Substitutions in a nanobody against a DUF2849 domain-containing protein

The starting design is a 126-residue nanobody that sits across a helix and a neighboring strand of its target, a DUF2849 domain-containing protein from a Deltaproteobacteria bacterium. All structures and binding outcomes described here are computed, not measured.

Target sequence: MPPATHWVVTASFTDDGSNAYRRADGTWSRALAEAGLLTEEATGKVHAAQAVADEQRLISDPYVIEVHASDSKVEALSARERIRATGPTVPIRRPDSGLRR

Starting nanobody: QVQLVESGGGSVQAGGSLRLSCAASGNISSIYVMGWFRQAPGKEREGVAALTTGSGSPYYADSVKGRFTVSLDNAKNTVYLQMNSLKPEDTALYYCAAFVVLRSSSGSYRVLDPYWGQGTQVTVSA

Modelled complex:
């Protein structure tokens, strides 16, 4: 099936600036794959506005991004948001031992 | 599992006022935002005004700020939209929406829209 257009609410966590994606249960995840998917941009804009008003202690700068979603994959439409979702191009962690998860 | 019933729509001349009501029933304990959206013929649905059920902080679209007031009666689980200084461009089908927080094991790609009412027509004549 071709991917269908959906919307996701994203932000930055206030404590460390890391990427935040709003789950369907109202919590925030660092992983785009866990984001709740909306079928209308207008509902995402309401969520973002309420997060500005009510969740400033947890997240900052909420906004809506467009994604394509299929059964197993969520991908941001813009290159900026795709890069943002995957983190830095050179990870700062111990070397990969070849054990993939 | 949430039912929403809007009322209060109607016809009014420009400059007039209307008050919309939306009563929620069913599994209402999980509602965390209630609000109003509108859709004119041939246009996409747009957000008008909304409140969180806890903090009560309002959201307003720029086109209605200063003219519309959203309020919530938690005891009745009813959200209101007071619409003053109505203009012909406010003509639309107005929908109540309830945003629900679900506590479940999520699939990675869950689509979750708010619950919608059936809509109430507002018509503003010049």
């Amino acid at each position: 099936m071709p991917p269908a257009t959906h919307w996701v609410v994203t932000a930055s966590f206030t404590d460390d600036g890391s990427n935040a994606y709003r789950r369907a249960d109202g919590t925030w995840s660092r992983a785009l794959a866990e984001a709740g998917l909306l079928t209308e941009e207008a509902t995402g804009k309401v969520h973002a506005a309420q997060a500005v008003a009510d969740e400033q202690r947890l997240i900052s700068d909420p906004y809506v991004i467009e994604v394509h979603a299929s059964d197993s994959k969520v991908e941001a439409l813009s290159a900026r948001e795709r890069i943002r979702a995957t983190g830095p191009t050179v990870p700062i962690r111990r070397p990969d031992s070849g054990l993939r998860r | 599992q949430v039912q929403l019933v809007e009322s209060g729509g109607g016809s009014v001349q420009a400059g007039g006022s209307l008050r919309l009501s939306c009563a929620a029933s069913g599994n209402i304990s999980s509602i965390y935002v209630m609000g109003w959206f509108r859709q004119a013929p041939g246009k996409e649905r747009e957000g008008v005004a909304a409140l969180t059920t806890g903090s009560g902080s309002p959201y307003y679209a720029d086109s209605v700020k200063g003219r519309f007031t959203v309020s919530l009666d938690n005891a009745k689980n009813t959200v209101y939209l007071q619409m003053n200084s109505l203009k012909p461009e406010d003509t639309a089908l107005y929908y109540c929406a309830a945003f629900v927080v679900l506590r479940s094991s999520s699939g990675s790609y869950r689509v979750l829209d708010p619950y919608w009412g059936q809509g109430t027509q507002v018509t503003v004549s010049a």

Residues are numbered sequentially along each chain, not by an antibody scheme. In the binder's CDR3, Arg110 and Leu112 form backbone hydrogen bonds with the target strand at Leu37, and Asp113 meets target Thr39 just beyond it. Binder Phe37, Tyr59, Phe99, Pro114 and Trp116 cover the target helix between Ala42 and Ala49. Tyr32 in CDR1 lies against target His47, CDR2 reaches target Gln50 and Asp54, and framework Arg45 forms a salt bridge with target Glu40. Each trial alters the template, meaning the best nanobody so far, and is compared with it.

Trial 1 changes Asp113 to Ser in CDR3. The aspartate rests against target Thr39 and hydrogen bonds to both its backbone and its side chain. The result is a large predicted loss, and the complex can no longer be modelled reliably. Serine is probably too short to replace a carboxylate that accepts both bonds.

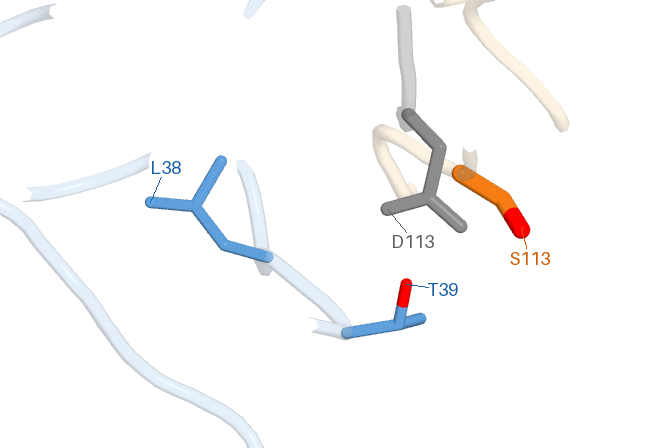
Asp113 to Ser beside target Leu38 and Thr39, with the old side chain in gray, the new one in orange and target residues in blue. Here and below, any dashes link polar atoms that lie close in one sampled model; the text follows the consensus of the predictions, so the two can differ.

In trial 2 the substitution is Thr52 to Gln, at a CDR2 position in contact with target Gln50 and Asp54. Predicted affinity is far lower. No dependable binding arrangement emerges, so it is only an inference that the longer side chain lacks room against the helix.

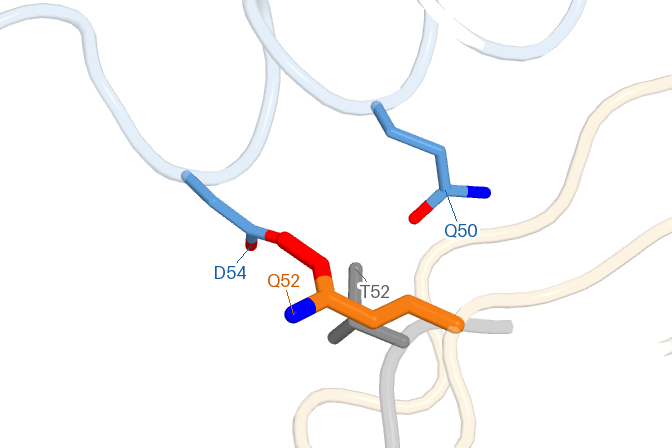
Thr52 to Gln, with target Gln50 and Asp54.

Trial 3 changes Ser57 to Asp, where CDR2 makes a backbone hydrogen bond to target Gln50. This is computed to be strongly unfavorable, and the binder's placement becomes uncertain. Repulsion between the new carboxylate and nearby target Asp54 is a plausible cause.

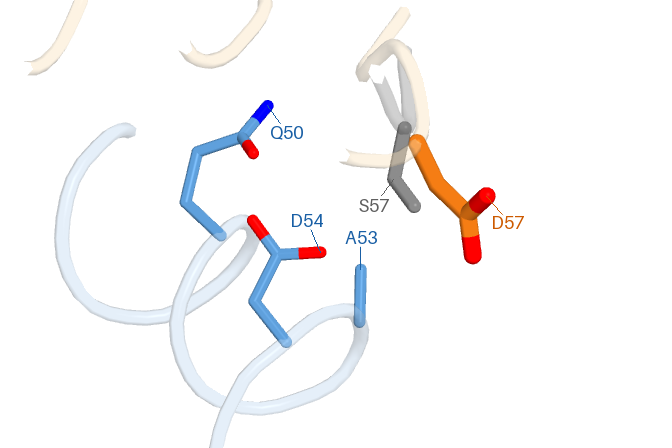
Ser57 to Asp, overlaid on the template's pose, near target Gln50, Ala53 and Asp54.

Trial 4 takes Tyr32 to Leu in CDR1. The tyrosine lies against target His47 and hydrogen bonds to it and to target Arg22. The variant comes out far behind in the prediction, without a trustworthy model of the complex. Leucine has neither a hydroxyl nor a flat ring, which likely suits it poorly to this polar patch.

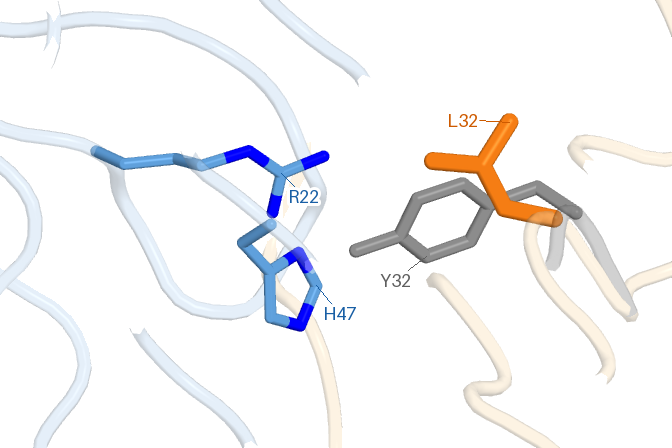
Tyr32 to Leu, overlaid on the template's pose, with target Arg22 and His47.

Trial 5 changes Asp113 to Glu, again replacing the residue that hydrogen bonds to the backbone and side chain of target Thr39. There is a predicted gain, and the variant becomes the template. Glutamate keeps the packing and the side-chain bond but gives up the backbone bond. Binder Leu102 now pairs with the backbone of target Ala24 and Asp25, and binder Ser104 touches target Arg23, while binder Pro114 and Trp116 leave target Thr43. Together with the serine result, this suggests that a carboxylate matters here and that the longer one lets CDR3 settle differently.

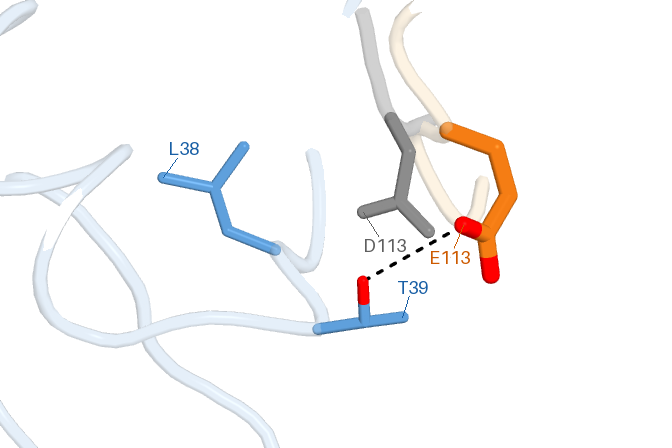
Asp113 to Glu, next to target Leu38 and Thr39.

Trial 6 combines Leu112 to Tyr with Glu113 to Asp. The leucine touches target Ala24, Gly36 and Leu38 and pairs with the Leu37 backbone, while the glutamate holds target Thr39. Predicted affinity is higher, and both substitutions are carried forward. Tyrosine keeps the leucine's contacts and adds packing against target Arg22, Leu37 and His47. Asp113 regains its bond to the target backbone, binder Pro114 and Trp116 return to target Thr43, and the contacts gained in trial 5 disappear. The new template differs from the start only by Tyr112, so its advantage over the start belongs to that residue. The ring probably fills the space between the target's strands and helix better than leucine does.

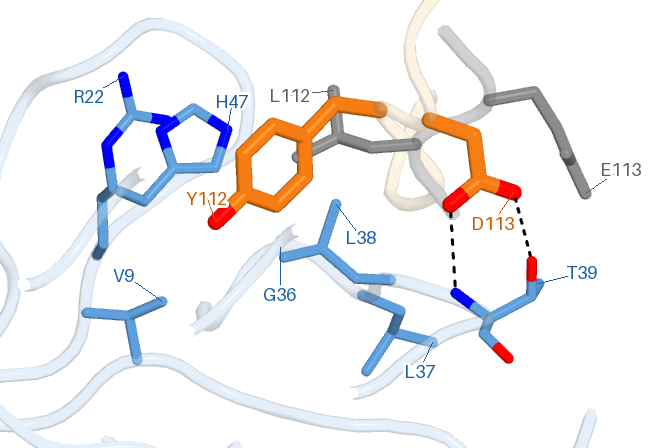
Leu112 to Tyr and Glu113 to Asp, among target Arg22, Leu37, Leu38, Thr39 and His47.

Trial 7 changes Val33 to Leu, at a CDR1 position touching target Gln50. The substitution is predicted to be advantageous and enters the template. Leucine touches the same glutamine, and the differences lie elsewhere. Binder Ser57 gains backbone hydrogen bonds to target Gln50 and Asp54, and binder Ser104 meets target Asp25. Binder Tyr32 loses its bond to target Arg22, and binder Phe99 leaves target Val46. The longer side chain may adjust how the loops sit, but the contacts give no clear explanation.

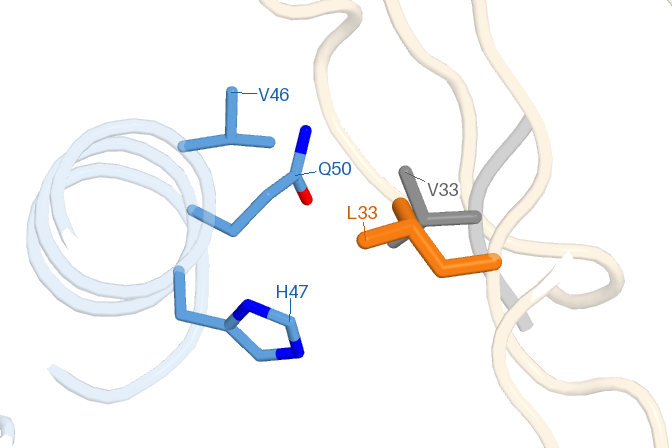
Val33 to Leu, facing target Val46, His47 and Gln50.

Trial 8 takes Ser104 to Ile in CDR3. The serine contacts target Arg23 and Asp25 and hydrogen bonds to the target backbone at Ala24 and Asp25. Predicted affinity is about the same, so the template stays. Isoleucine loses those bonds but lies against all three residues, while binder Tyr32 bonds to target Arg22 again and binder Thr52 closes on target Gln50. The added contacts may offset the missing bonds.

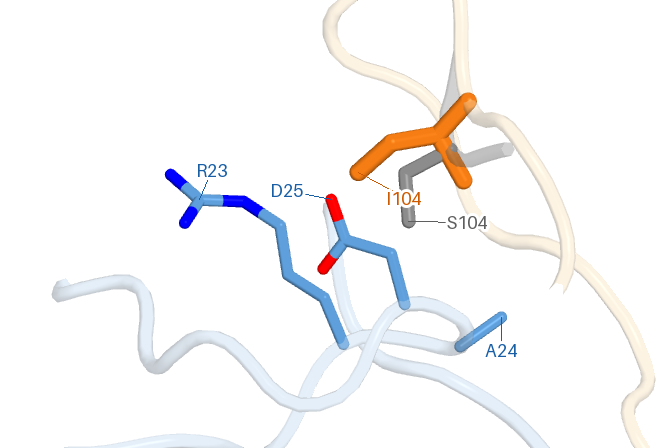
Ser104 to Ile, with target Arg23, Ala24 and Asp25.

Trial 9 changes Tyr112 to Val. The tyrosine contacts target Arg22, Ala24, Gly36, Leu37, Leu38 and His47. The outcome is a predicted loss. Valine preserves the backbone pairing with target Leu37 but no longer packs against that residue, Arg22 or His47. Binder Leu33 and Ser104 also lose packing against target Gln50 and Asp25, respectively. A small side chain apparently cannot bridge from strand to helix.

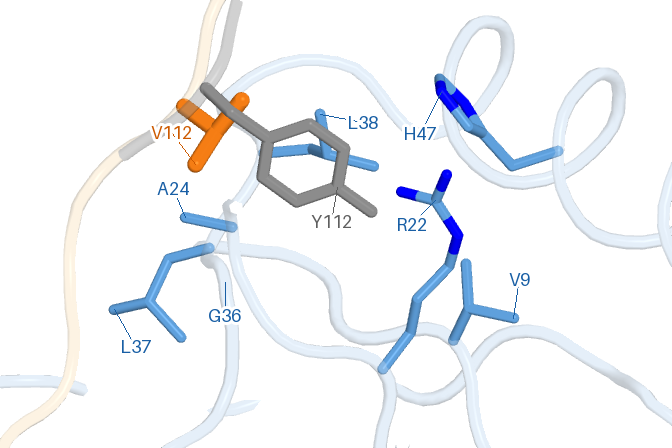
Tyr112 to Val, among target Arg22, Ala24, Leu37, Leu38 and His47.

In trial 10 the substitution is Tyr109 to His. This CDR3 tyrosine lies on target Leu37, Ala69, Ser72 and Val74 and shares a backbone hydrogen bond with target Ala33. The variant comes out level in the prediction and is not adopted. Histidine retains only the packing with target Leu37 and Val74, and binder Arg110 leaves target Ala24. A ring over those two hydrophobic residues may be enough.

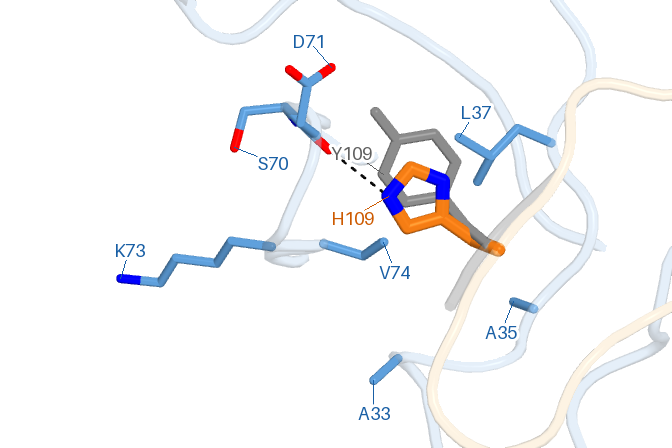
Tyr109 to His, near target Ala33, Leu37 and Val74.

Trial 11 changes Thr52 to Ser. In the current template the threonine only grazes target Gln50 and Asp54. The substitution is predicted to be tolerated, without a gain, and the template is unchanged. Serine just brushes target Asp54, which now hydrogen bonds with binder Ser55 instead of the Ser57 backbone. Set beside the glutamine result, this suggests that small size matters more here than direct contact.

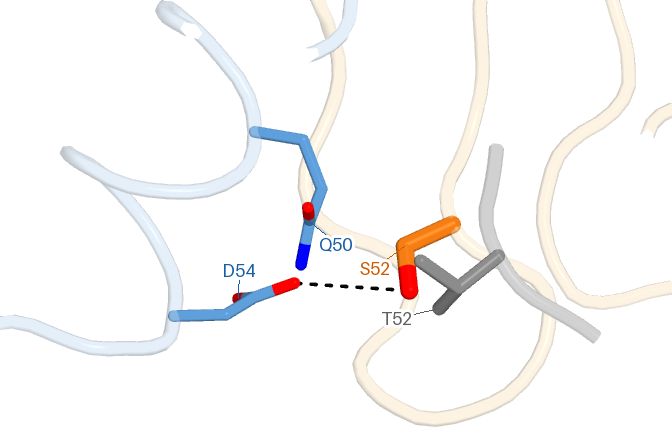
Thr52 to Ser, with target Gln50 and Asp54.

Trial 12 pairs Thr52 to Asp with Tyr112 to Lys. The threonine sits at the edge of target Gln50 and Asp54, and the tyrosine spans the site between target Leu37 and His47. The pair is predicted to be severely damaging, leaving no reliable bound structure. An acid beside target Asp54 and a lysine beside target Arg22 could each be repelled, but their effects cannot be separated.

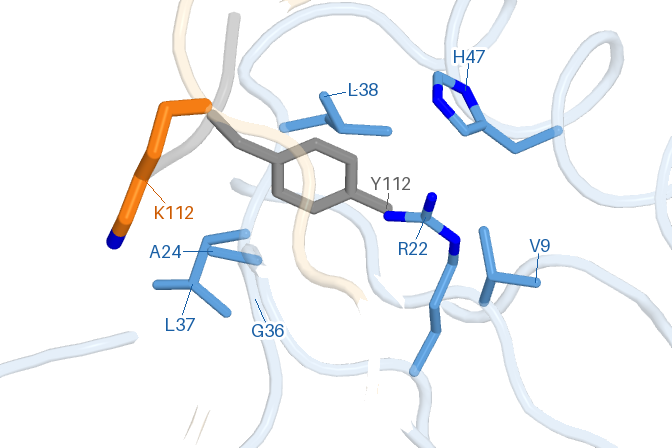
Tyr112 to Lys, overlaid on the template's pose, near target Arg22, Leu38 and His47.

Trial 13 combines Arg110 to Gln with Tyr112 to Met. Both original residues touch target Ala24 and pair with the Leu37 backbone, and the tyrosine extends to target Arg22 and His47. The combination is computed to be unfavorable. Glutamine keeps the arginine's contacts and adds a backbone bond to target Ala35. Methionine reaches target His47 but loses packing against Arg22 and Leu37. The missing ring is a plausible cause, although neither substitution is tested alone.

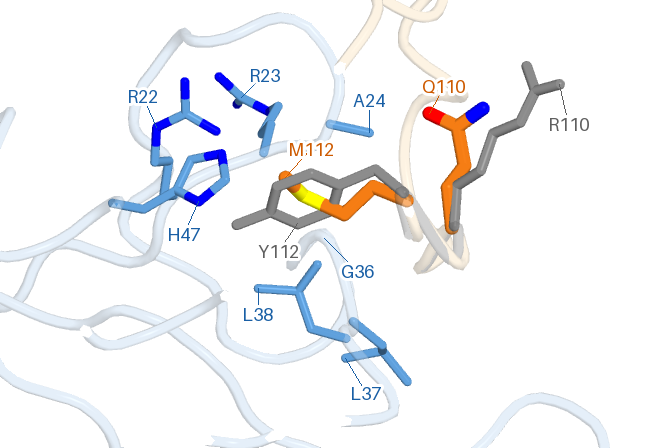
Arg110 to Gln and Tyr112 to Met, with target Arg22, Ala24, Leu37 and His47.

Trial 14 changes Phe99 to Met and Tyr112 to Phe. Both original rings touch target His47, with the first also on target Thr43 and the second reaching target Arg22. A large predicted loss follows. Met99 trades target Thr43 for Val46, while Phe112 keeps all the tyrosine's contacts except target Arg22. Binder Ser104, Tyr109 and Arg110 lose contacts as well. The cost may come from removing the ring at 99, the hydroxyl at 112, or both.

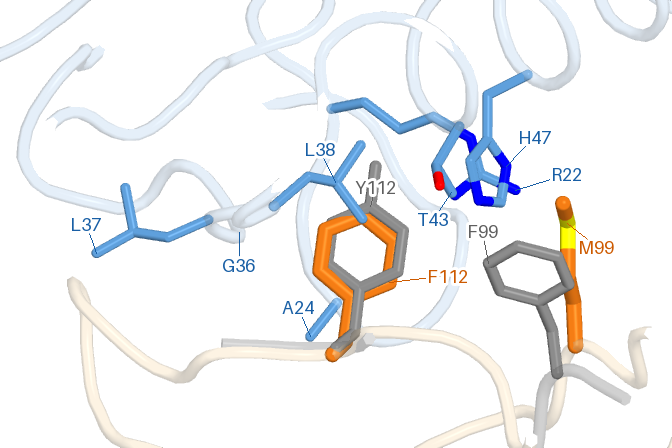
Phe99 to Met and Tyr112 to Phe, with target Arg22, Leu38, Thr43 and His47.

Trial 15 takes Arg110 to Tyr and Tyr112 to Ile, altering both residues that pair with target Leu37 and touch target Ala24. Predicted affinity is much lower. Tyr110 reproduces the arginine's contacts. Ile112 adds a backbone bond to target Thr39 but packs only against Ala24 and Leu38, and binder Tyr32 and Leu33 lose their packing on the target helix. The resemblance to the valine variant suggests a poor fit for beta-branched residues at 112, though Tyr110 may contribute.

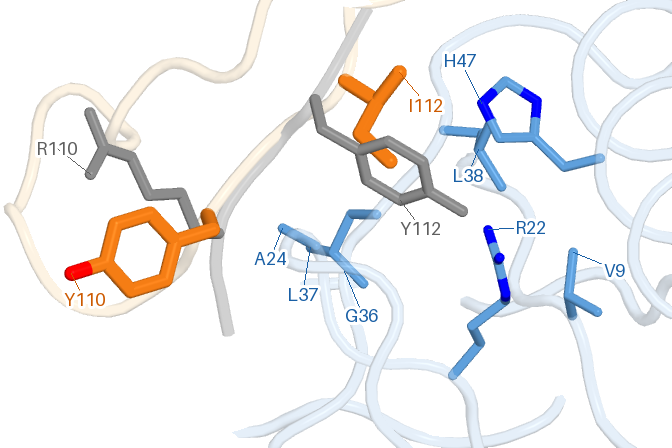
Arg110 to Tyr and Tyr112 to Ile, among target Arg22, Ala24, Leu37, Leu38 and His47.

Trial 16 joins Ser108 to Gly with Pro114 to Thr. The serine makes only marginal contact with target Ala33 and Glu34, and the proline rests on target Thr43. The variant falls far behind in the prediction, and its position on the target is unresolved. Both substitutions give the backbone more freedom, so either might unsettle the shape of CDR3.

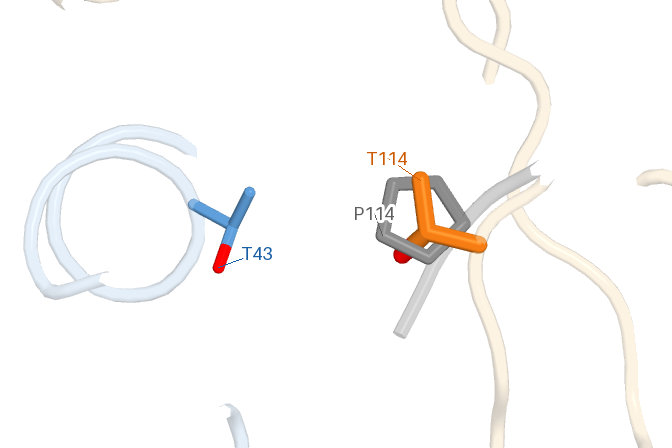
Pro114 to Thr, overlaid on the template's pose, beside target Thr43.

Trial 17 changes Ser57 to Thr, where the serine makes backbone hydrogen bonds to target Gln50 and Asp54. The effect is computed to be neutral, and the template keeps serine. Threonine loses those bonds and instead lies against target Ala53, while binder Tyr109 picks up target Asp71. Packing by the extra methyl group may compensate.

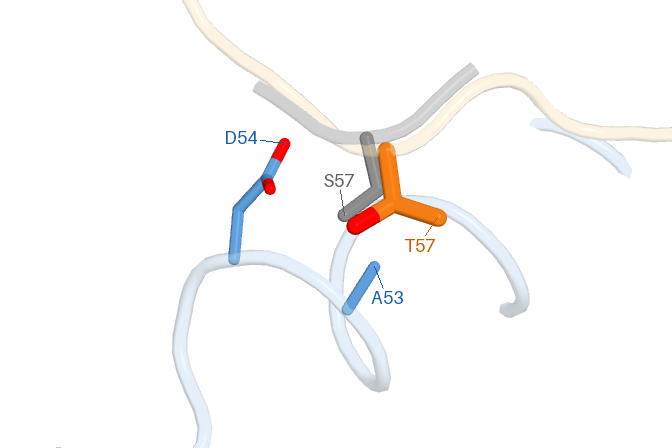
Ser57 to Thr, with target Ala53 and Asp54.

Trial 18 combines Leu33 to Val with Tyr112 to Met. The leucine touches target Gln50, and the tyrosine fills the site bordered by target Arg22, Leu37 and His47. Together they are computed to be strongly unfavorable. Valine still touches target Gln50, but binder Ser57 loses its backbone bonds to the helix, and methionine again lacks packing against target Arg22 and Leu37. Trials 7 and 13 are consistent with a cost from each substitution, though the shares are unknown.

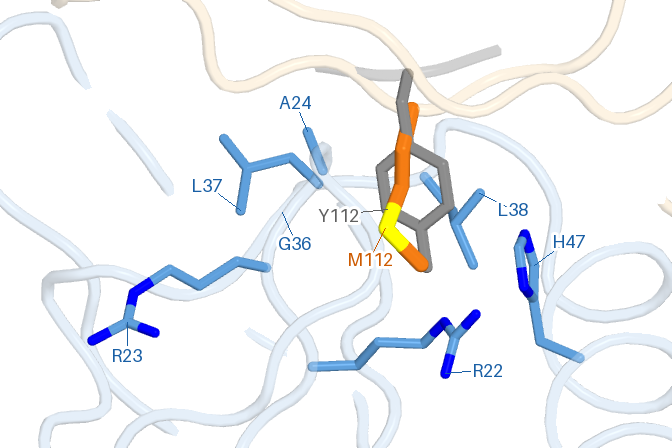
Tyr112 to Met, among target Arg22, Ala24, Leu37, Leu38 and His47.

The best design overall is the template from trial 7, which carries Val33 to Leu and Leu112 to Tyr. It comes out far ahead of the start in the prediction, and its interface is modelled with confidence.

Final nanobody: QVQLVESGGGSVQAGGSLRLSCAASGNISSIYLMGWFRQAPGKEREGVAALTTGSGSPYYADSVKGRFTVSLDNAKNTVYLQMNSLKPEDTALYYCAAFVVLRSSSGSYRVYDPYWGQGTQVTVSA

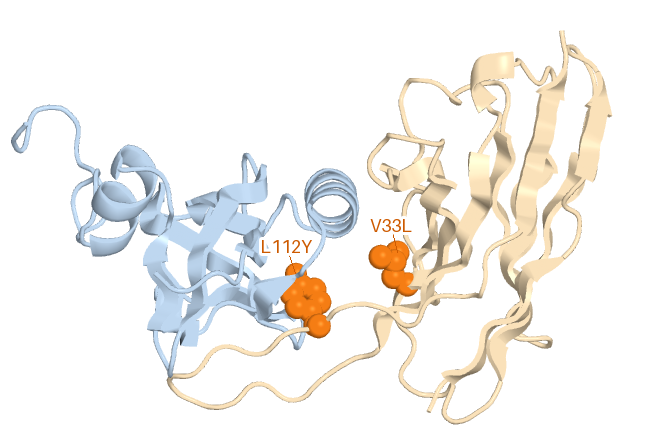
The final complex, with the target in pale blue, the binder in pale orange and the substituted Leu33 and Tyr112 side chains as orange spheres.

Against this target, the predictions favor a CDR3 that pairs its backbone with target Leu37 through positions 110 and 112, with a tyrosine at 112 reaching target Arg22 and His47. They also favor a carboxylate at binder position 113 for target Thr39, tyrosine at 32 for target His47, and leucine over valine at 33 beside target Gln50. Binder Phe99 and Pro114 are best retained on the helix, although they are changed only in paired substitutions. Binder Phe37, Arg45, Tyr59 and Trp116 also line the modelled interface but are untested.

The predictions leave room in the binder for serine or isoleucine at 104, tyrosine or histidine at 109, and serine or threonine at 52 and 57. They argue against a long side chain at 52, acidic CDR2 residues near target Asp54, any of the tested replacements for Tyr112 and, more tentatively, substitutions that loosen CDR3.